# Reading an antibody interface with a chemoreceptor zinc-binding protein

The starting design is an antibody Fv that sits across helices and loops of its target, a chemoreceptor zinc-binding domain-containing protein from Candidatus Competibacteraceae. All structures and binding effects here are computed rather than measured, so they may be mistaken.

Target sequence, possibly a single domain: MPQLINQFINAHLQWISKLTASIYGGQIPDRDTASVDNVCALGKWIHGEGNQLHGNVKGFAELREKHRQFHLAVGQVIDLVNANKVDEAKVEMASGKFRQISGEVVNLLSRLRNSIKGVDMAQ

Starting design: VH: EVQLQESGPSLVKPSQTLSLTCSVTGVSVTSYDLNWIRKFPGNKFEYMGYIASDGYTNYNPSLKSRISFTRDTSKNQFYLKLNSVTTEDTATYYCAIKLFGIWGAGTTVTVSS VL: DVVMTQSPVSLPVSLGDQASISCRSSQSVLYGTEMNSLHWFLQKPGQSPKLLIYKASNRVSGVPDRFSGSGSGTDFTFKISRVEAEDLGVYFCFQLYQVPITFGGGTKLEIK

The two are predicted to dock like this:
Amino acid sequence: MPQLINQFINAHLQWISKLTASIYGGQIPDRDTASVDNVCALGKWIHGEGNQLHGNVKGFAELREKHRQFHLAVGQVIDLVNANKVDEAKVEMASGKFRQISGEVVNLLSRLRNSIKGVDMAQ
Amino acid sequence: EVQLQESGPSLVKPSQTLSLTCSVTGVSVTSYDLNWIRKFPGNKFEYMGYIASDGYTNYNPSLKSRISFTRDTSKNQFYLKLNSVTTEDTATYYCAIKLFGIWGAGTTVTVSS
Amino acid sequence: DVVMTQSPVSLPVSLGDQASISCRSSQSVLYGTEMNSLHWFLQKPGQSPKLLIYKASNRVSGVPDRFSGSGSGTDFTFKISRVEAEDLGVYFCFQLYQVPITFGGGTKLEIK
């Protein structure tokens, strides 16, 4: 279980790389799939098995909400890139709402990893 | 000992609202996410969705416009409402918790004129 | 939606035989590198479902060791090493990888 959470943190941080690439002329992620919280691996887990095993663990509900907010913020960055507002997108990535929410998701995942360490099945 | 028991009408007319109760003993309704599942004639199971321990609800998209989940912490009960039923909603309805490790006995609902 | 396909639909056996049931998913149900969100339950006639195997290969507490599960990604197998009369019923796989949660069509284990 802790290894899975580490993999989720890594995949989450890769969103920073994806959006940075789109700001500098790289591929722009699909807005509709990137802005929802149930397509990525972490989102599938939050709504799927993670919910079933750990849904009552302290911080899980907060993780679900912050992860939803994170994907809304991803969508907002994509909107800025699509509108050719590159400087505004850079500010969001560096110090704006996106940066704030991204850090909160990582913190919640780190705390969840510690809370569920050694838990195999909630029975 | 944790036990779940579904209850409600065995017969509902088309276009009406189906209302079911899942009664929980041995644990608080705030301790687990509660799943609703139904089994159609012919051994086909369909997941209907869940209500989380904090009250968050997630519904199967196929039912989202017709279904709602609620709970009552003082009665230790969960509720399902399914609007505008048709004969295709005839099924045995279950509630389940703990990675589907604990199921209720099920309640059979027939939708018929 | 993740489509779950079980085979066979019916599995006639003699008591003491080994039984083997296949479950295939239309897409991987593997989280990360090692966590398969694939589970198995049994429903005996007139009874509620009973979870037997979780995360592909883990037996629920109290489930006899003649029951086992294996596989990864999209292909999974459930086995009973020596079938007993109490094992008869319909076996289902299901995935919790993503919502909506989906179920296999079932395999009826019956005496031939």

Numbering runs sequentially along each chain, with no antibody scheme. Binder residues are marked VH or VL, and unmarked residues belong to the target.

VH covers His47, Asn51, Gln52 and the loop at Gly55 and Asn56, while VH Asp54 forms a salt bridge with Arg64. VL lies against Leu4, Gln7, Lys44 and Trp45, and hydrogen-bonds to Glu49. Both chains reach Met121 in the target's tail. This design is the first lead, and each variant is built on and compared with the current lead.

## The VH loops and the target's tail

I need a binder at least as good as the current lead. Does VH Ala52→Ser/Lys98→Arg clear that bar?

Prediction: Yes, it roughly matches it. VH Ser52 only grazes Asn51 and Arg64, as the alanine does. VH Arg98 rests against Ala122 and Gln123, where the lysine merely brushes the tail, but VH Tyr50 loses its hydrogen bond to His47. Gain and loss may cancel, and neither mutation is kept.

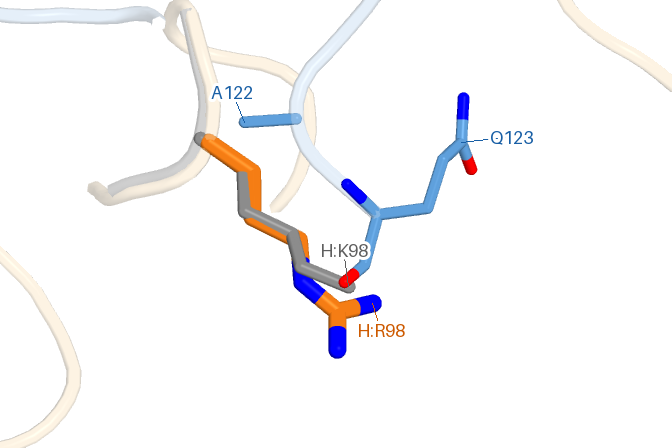
VH Lys98→Arg beside Ala122 and Gln123, with the old side chain in gray, the new one in orange and target residues in blue. Each close-up shows one of several predicted models, with close polar atoms joined by dashes; the description keeps to bonds found in a majority of the models.

What happens to affinity when VH Phe100→Tyr is introduced?

Prediction: Computed affinity rises. The phenylalanine, in CDR-H3, leans on Gln52. Tyrosine keeps that contact, extends to Glu49, Leu53 and Met121, and hydrogen-bonds to Glu49, so the added hydroxyl and broader packing plausibly explain the gain.

Nearby, VH Leu99 trades Leu53 for Gln52, VH Asp33 swaps its hydrogen bond to Asn51 for contact with Gly55, and VH Ser53 loses its bond to the Gly55 backbone. This variant becomes the current lead.

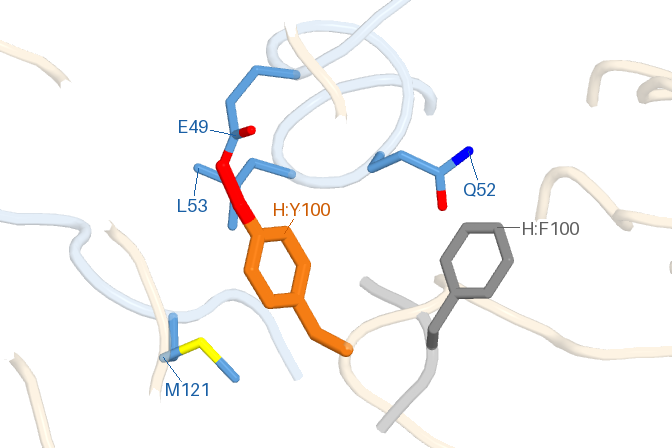
VH Phe100→Tyr with Glu49, Gln52, Leu53 and Met121.

## Around Glu49 and the N-terminal helix

If VL Leu96→Glu were made, would binding suffer?

Prediction: Yes, modelled binding suffers badly. The leucine, in CDR-L3, lies against Glu49 and Gln52 and shares a backbone hydrogen bond with Glu49. The glutamate variant cannot be placed reliably on the target, so its contacts are unknown. Repulsion between neighbouring negative charges is a likely cause, and the mutation is dropped.

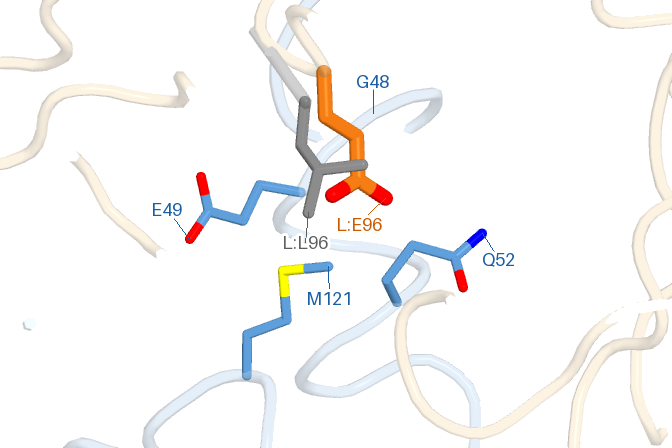
VL Leu96→Glu with Gly48, Glu49, Gln52 and Met121.

How is binding affected by VH Ser31→Tyr/VL Glu34→Leu?

Prediction: Little change is expected. VH position 31 only skims Asn56 with either side chain. VL Glu34 hydrogen-bonds to the backbone of Leu4, whereas leucine nestles against Gln3, Leu4 and Gln7. Exchanging a polar bond for packing may be an even trade, and the lead stays as it is.

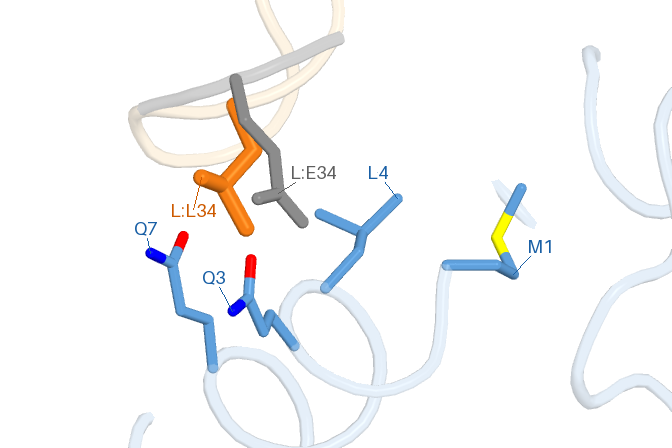
VL Glu34→Leu with Met1, Gln3, Leu4 and Gln7.

How does VL Tyr31→Phe change binding?

Prediction: It leaves computed binding about as is. The tyrosine, in CDR-L1, sits among Leu4, Lys44, Trp45 and Glu49 and bonds to the Glu49 backbone. Phenylalanine gives up Glu49, keeps the others and adds Phe8, while VL Thr33 loses a hydrogen bond to Gln7. The ring seems to matter more than its hydroxyl. The lead retains tyrosine.

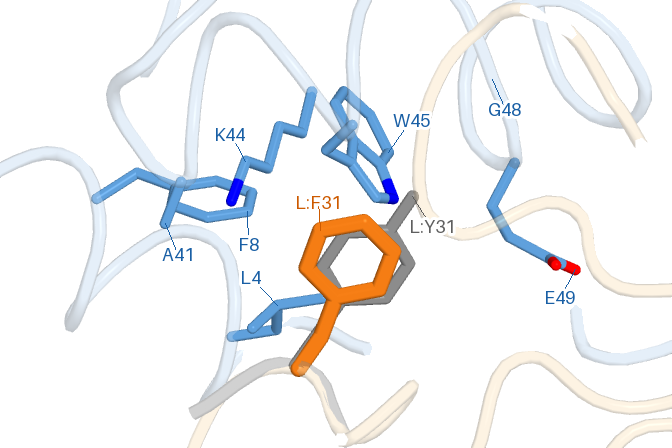
VL Tyr31→Phe among Leu4, Phe8, Lys44, Trp45 and Glu49.

Is VL Leu96→Ala at least as good as the current lead?

Prediction: Yes, it comes out about level. Alanine preserves the backbone bond and packing with Glu49, and VL Ile101 picks up the contact it loses with Gln52. A large side chain appears unnecessary, which supports charge as the trouble with glutamate here. The mutation is not carried forward.

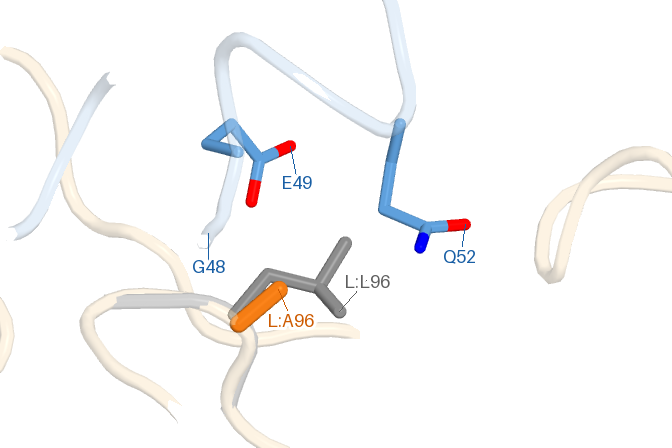
VL Leu96→Ala with Gly48, Glu49 and Gln52.

## CDR-H1 beside Asn51

What does VH Asp33→Ser do to affinity?

Prediction: Modelled affinity goes up. In the current lead, the aspartate touches Gly55 but no longer bonds to Asn51. Serine restores that hydrogen bond. A small, neutral hydroxyl may fit more easily here, and it costs less to strip of water than a carboxylate does. The new lead carries VH Ser33 and VH Tyr100.

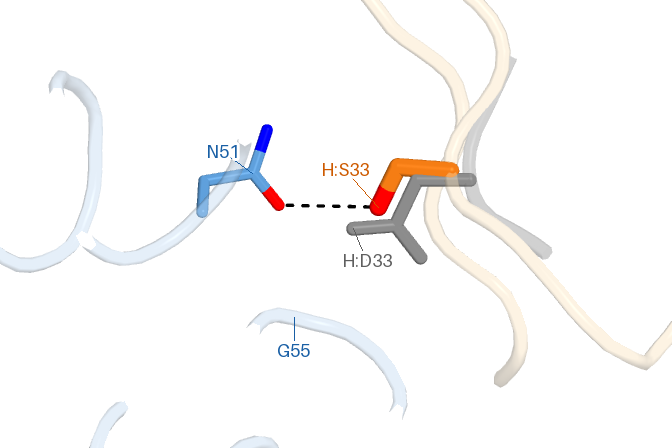
VH Asp33→Ser with Asn51 and Gly55.

## Along the helix from Lys44 to Gln52

Would binding suffer if VL Tyr31→Phe were made in this lead?

Prediction: No, it is expected to hold steady. Again the ring exchanges Glu49 for Phe8 and stays against Leu4, Lys44 and Trp45. VL Thr33 loses its bonds to Gln7 and VL Met35 leaves Met1. Perhaps in compensation, Asp120 gains packing from VL Tyr54 and a salt bridge from VL Lys55. The lead is unchanged.

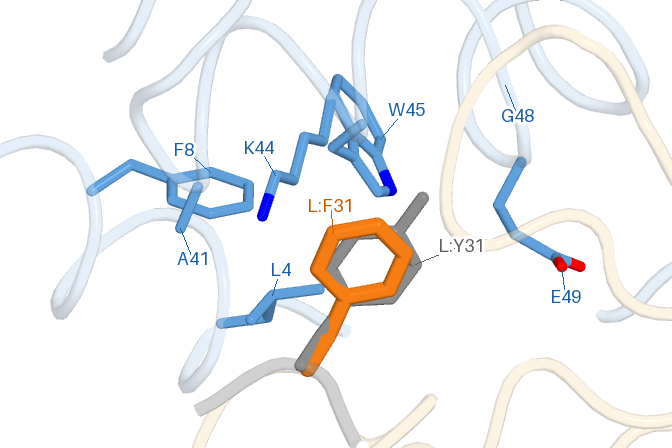
VL Tyr31→Phe with Leu4, Phe8, Lys44, Trp45 and Glu49.

How does binding respond to VH Tyr32→Gln/Lys98→Phe?

Prediction: Positively, in the computed complex. VH Tyr32 rests on Asn56, while the glutamine finds no lasting partner. VH Phe98 settles against Gln52, which the lysine hardly reaches. Around them, VH Ser53 takes up Asn56, VH Leu99 moves from Gln52 to Leu53, and VH Tyr50 shifts its hydrogen bond to the backbone of His47.

Replacing a loosely engaged charge with a packed ring could explain the gain, but neither mutation is tested alone. Both join the lead.

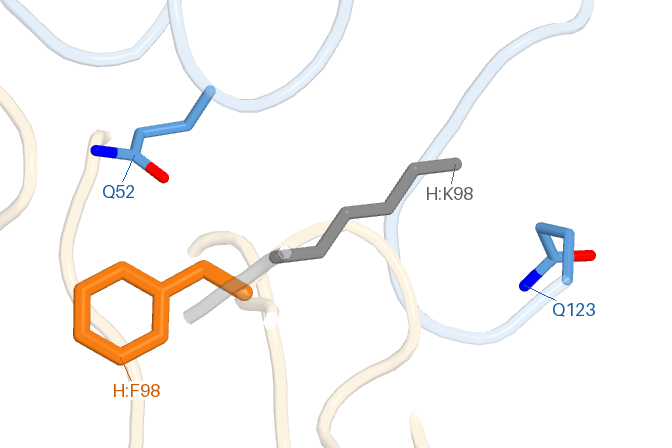
VH Lys98→Phe with Gln52 and Gln123.

Briefly, what does VL Tyr31→Lys do to binding?

Prediction: It erodes modelled binding. Lysine still reaches Leu4 and Trp45 but loses Lys44 and Glu49. VL Thr33 also releases Gln7, and VL Met35 comes off Leu4. Since phenylalanine does without the Glu49 and Gln7 bonds, the likelier problems are the missing ring and a positive charge near Lys44. Tyrosine stays.

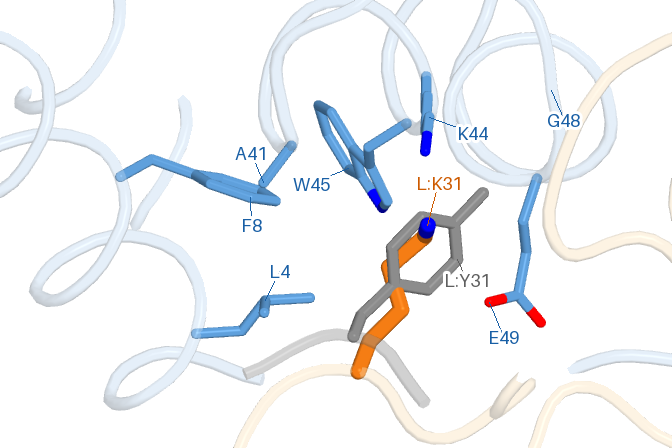
VL Tyr31→Lys among Leu4, Phe8, Lys44, Trp45 and Glu49.

Does VL Ser37→Arg/Tyr97→Asn measure up to the current lead?

Prediction: No, it falls short. Arginine replaces serine's hydrogen bond to Glu49 with a salt bridge and packing, but VL His39 loses its own bond to that glutamate. VL Asn97 scarcely meets Lys44, where the tyrosine lies against it.

New contacts from VH Tyr50 to His47 and VL Tyr31 to Phe8 do not make up the difference. Crowding at Glu49, lost packing at Lys44 or both could be responsible, and the pair is set aside.

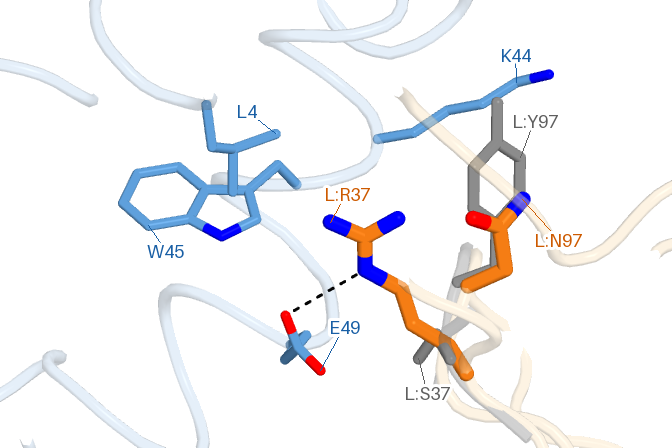
VL Ser37→Arg/Tyr97→Asn with Leu4, Lys44, Trp45 and Glu49.

## CDR-H3 beside Ala122

What happens to affinity with VH Tyr100→His?

Prediction: Computed affinity holds steady. In the current lead, VH Tyr100 no longer makes its earlier contacts and just brushes Ala122. Histidine does the same, probably leaving little to distinguish the rings. The lead keeps tyrosine.

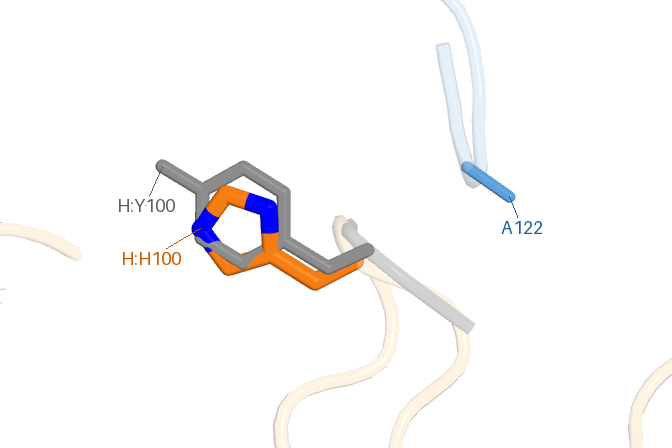
VH Tyr100→His beside Ala122.

Would VH Tyr100→Asn hurt binding?

Prediction: No, modelled binding stays about the same. In place of tyrosine's glancing contact with Ala122, asparagine makes a backbone-to-backbone hydrogen bond with Met121, while VH Leu99 loses a similar bond with Ala122. VL Tyr54 trades its bond to Gln123 for contact with Ala122, and VH Tyr50 switches to the side chain of His47. The tail seems to accept alternative arrangements, and the lead stands.

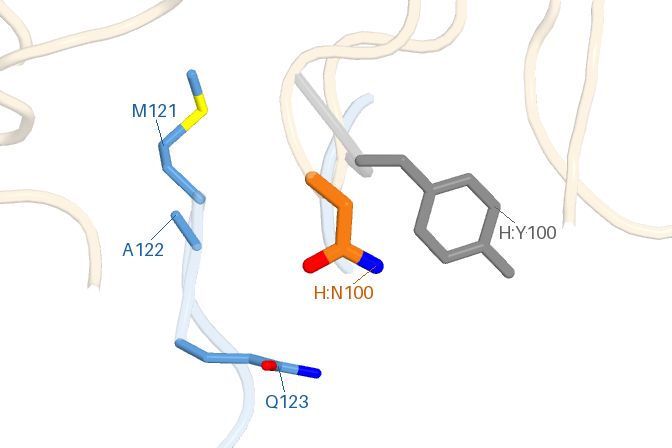
VH Tyr100→Asn with Met121, Ala122 and Gln123.

## Polar contacts at Gln52 and Gln7

How is binding affected by VH Asn35→Gln/VL Thr33→Asn?

Prediction: Negatively, with weaker binding expected. VH Gln35 keeps the hydrogen bond to Gln52. VL Asn33 loses threonine's bonds to Gln7, although the VL Gly32 backbone steps in. Among other shifts, VL Met35 leaves Leu4 and VL Lys55 loses a salt bridge with Glu49.

The larger side chains may disturb their neighbours, but the contacts do not reveal which mutation is responsible. Neither is kept.

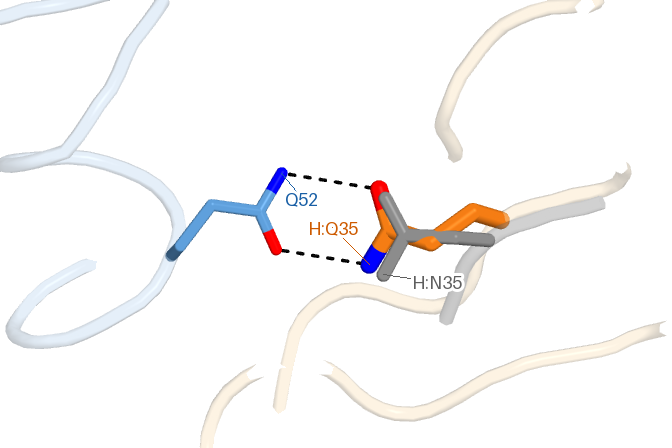
VH Asn35→Gln beside Gln52.

## What this target wants from a binder

The best design overall carries VH Tyr32→Gln/Asp33→Ser/Lys98→Phe/Phe100→Tyr, with VL unchanged. It is predicted to bind far better than the starting design, and its interface is modelled with confidence.

Final design: VH: EVQLQESGPSLVKPSQTLSLTCSVTGVSVTSQSLNWIRKFPGNKFEYMGYIASDGYTNYNPSLKSRISFTRDTSKNQFYLKLNSVTTEDTATYYCAIFLYGIWGAGTTVTVSS VL: DVVMTQSPVSLPVSLGDQASISCRSSQSVLYGTEMNSLHWFLQKPGQSPKLLIYKASNRVSGVPDRFSGSGSGTDFTFKISRVEAEDLGVYFCFQLYQVPITFGGGTKLEIK

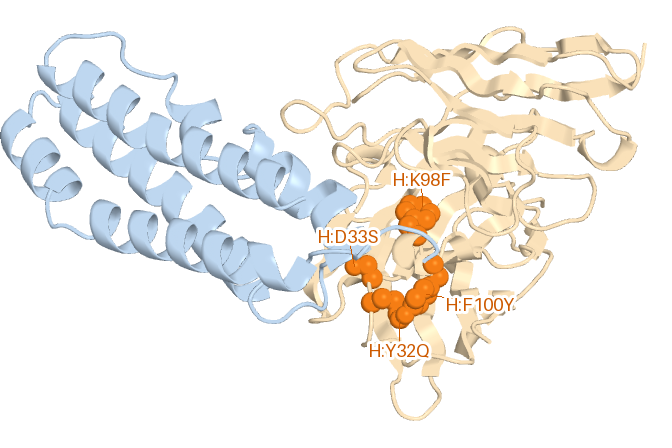
The final complex, with the target in pale blue, the binder in pale orange and side chains that differ from the start as orange spheres.

On the VL side, the predictions favor an intact network around Glu49: hydrogen bonds from VL Ser37, VL His39 and the backbone of VL position 96, plus a salt bridge from VL Lys55. Leucine or alanine serves at VL position 96. VL position 31 prefers an aromatic ring against Leu4, Lys44 and Trp45, with the hydroxyl optional.

On the VH side, they favor a small, neutral hydrogen-bonding residue at VH position 33, facing Asn51, and the pairing of VH Gln32 with VH Phe98, whose ring covers Gln52. The best design also retains VH Asn35 on Gln52 and VH Asp54 on Arg64. Tyrosine at VH position 100 helps when introduced, yet histidine and asparagine do about as well in the final setting, so its value appears to depend on its neighbours.

The predictions argue against an acid at VL position 96 and a lysine at VL position 31. They also disfavor the pairs VL Ser37→Arg/Tyr97→Asn and VH Asn35→Gln/VL Thr33→Asn, both of which enlarge a compact polar residue that already has a hydrogen-bond partner.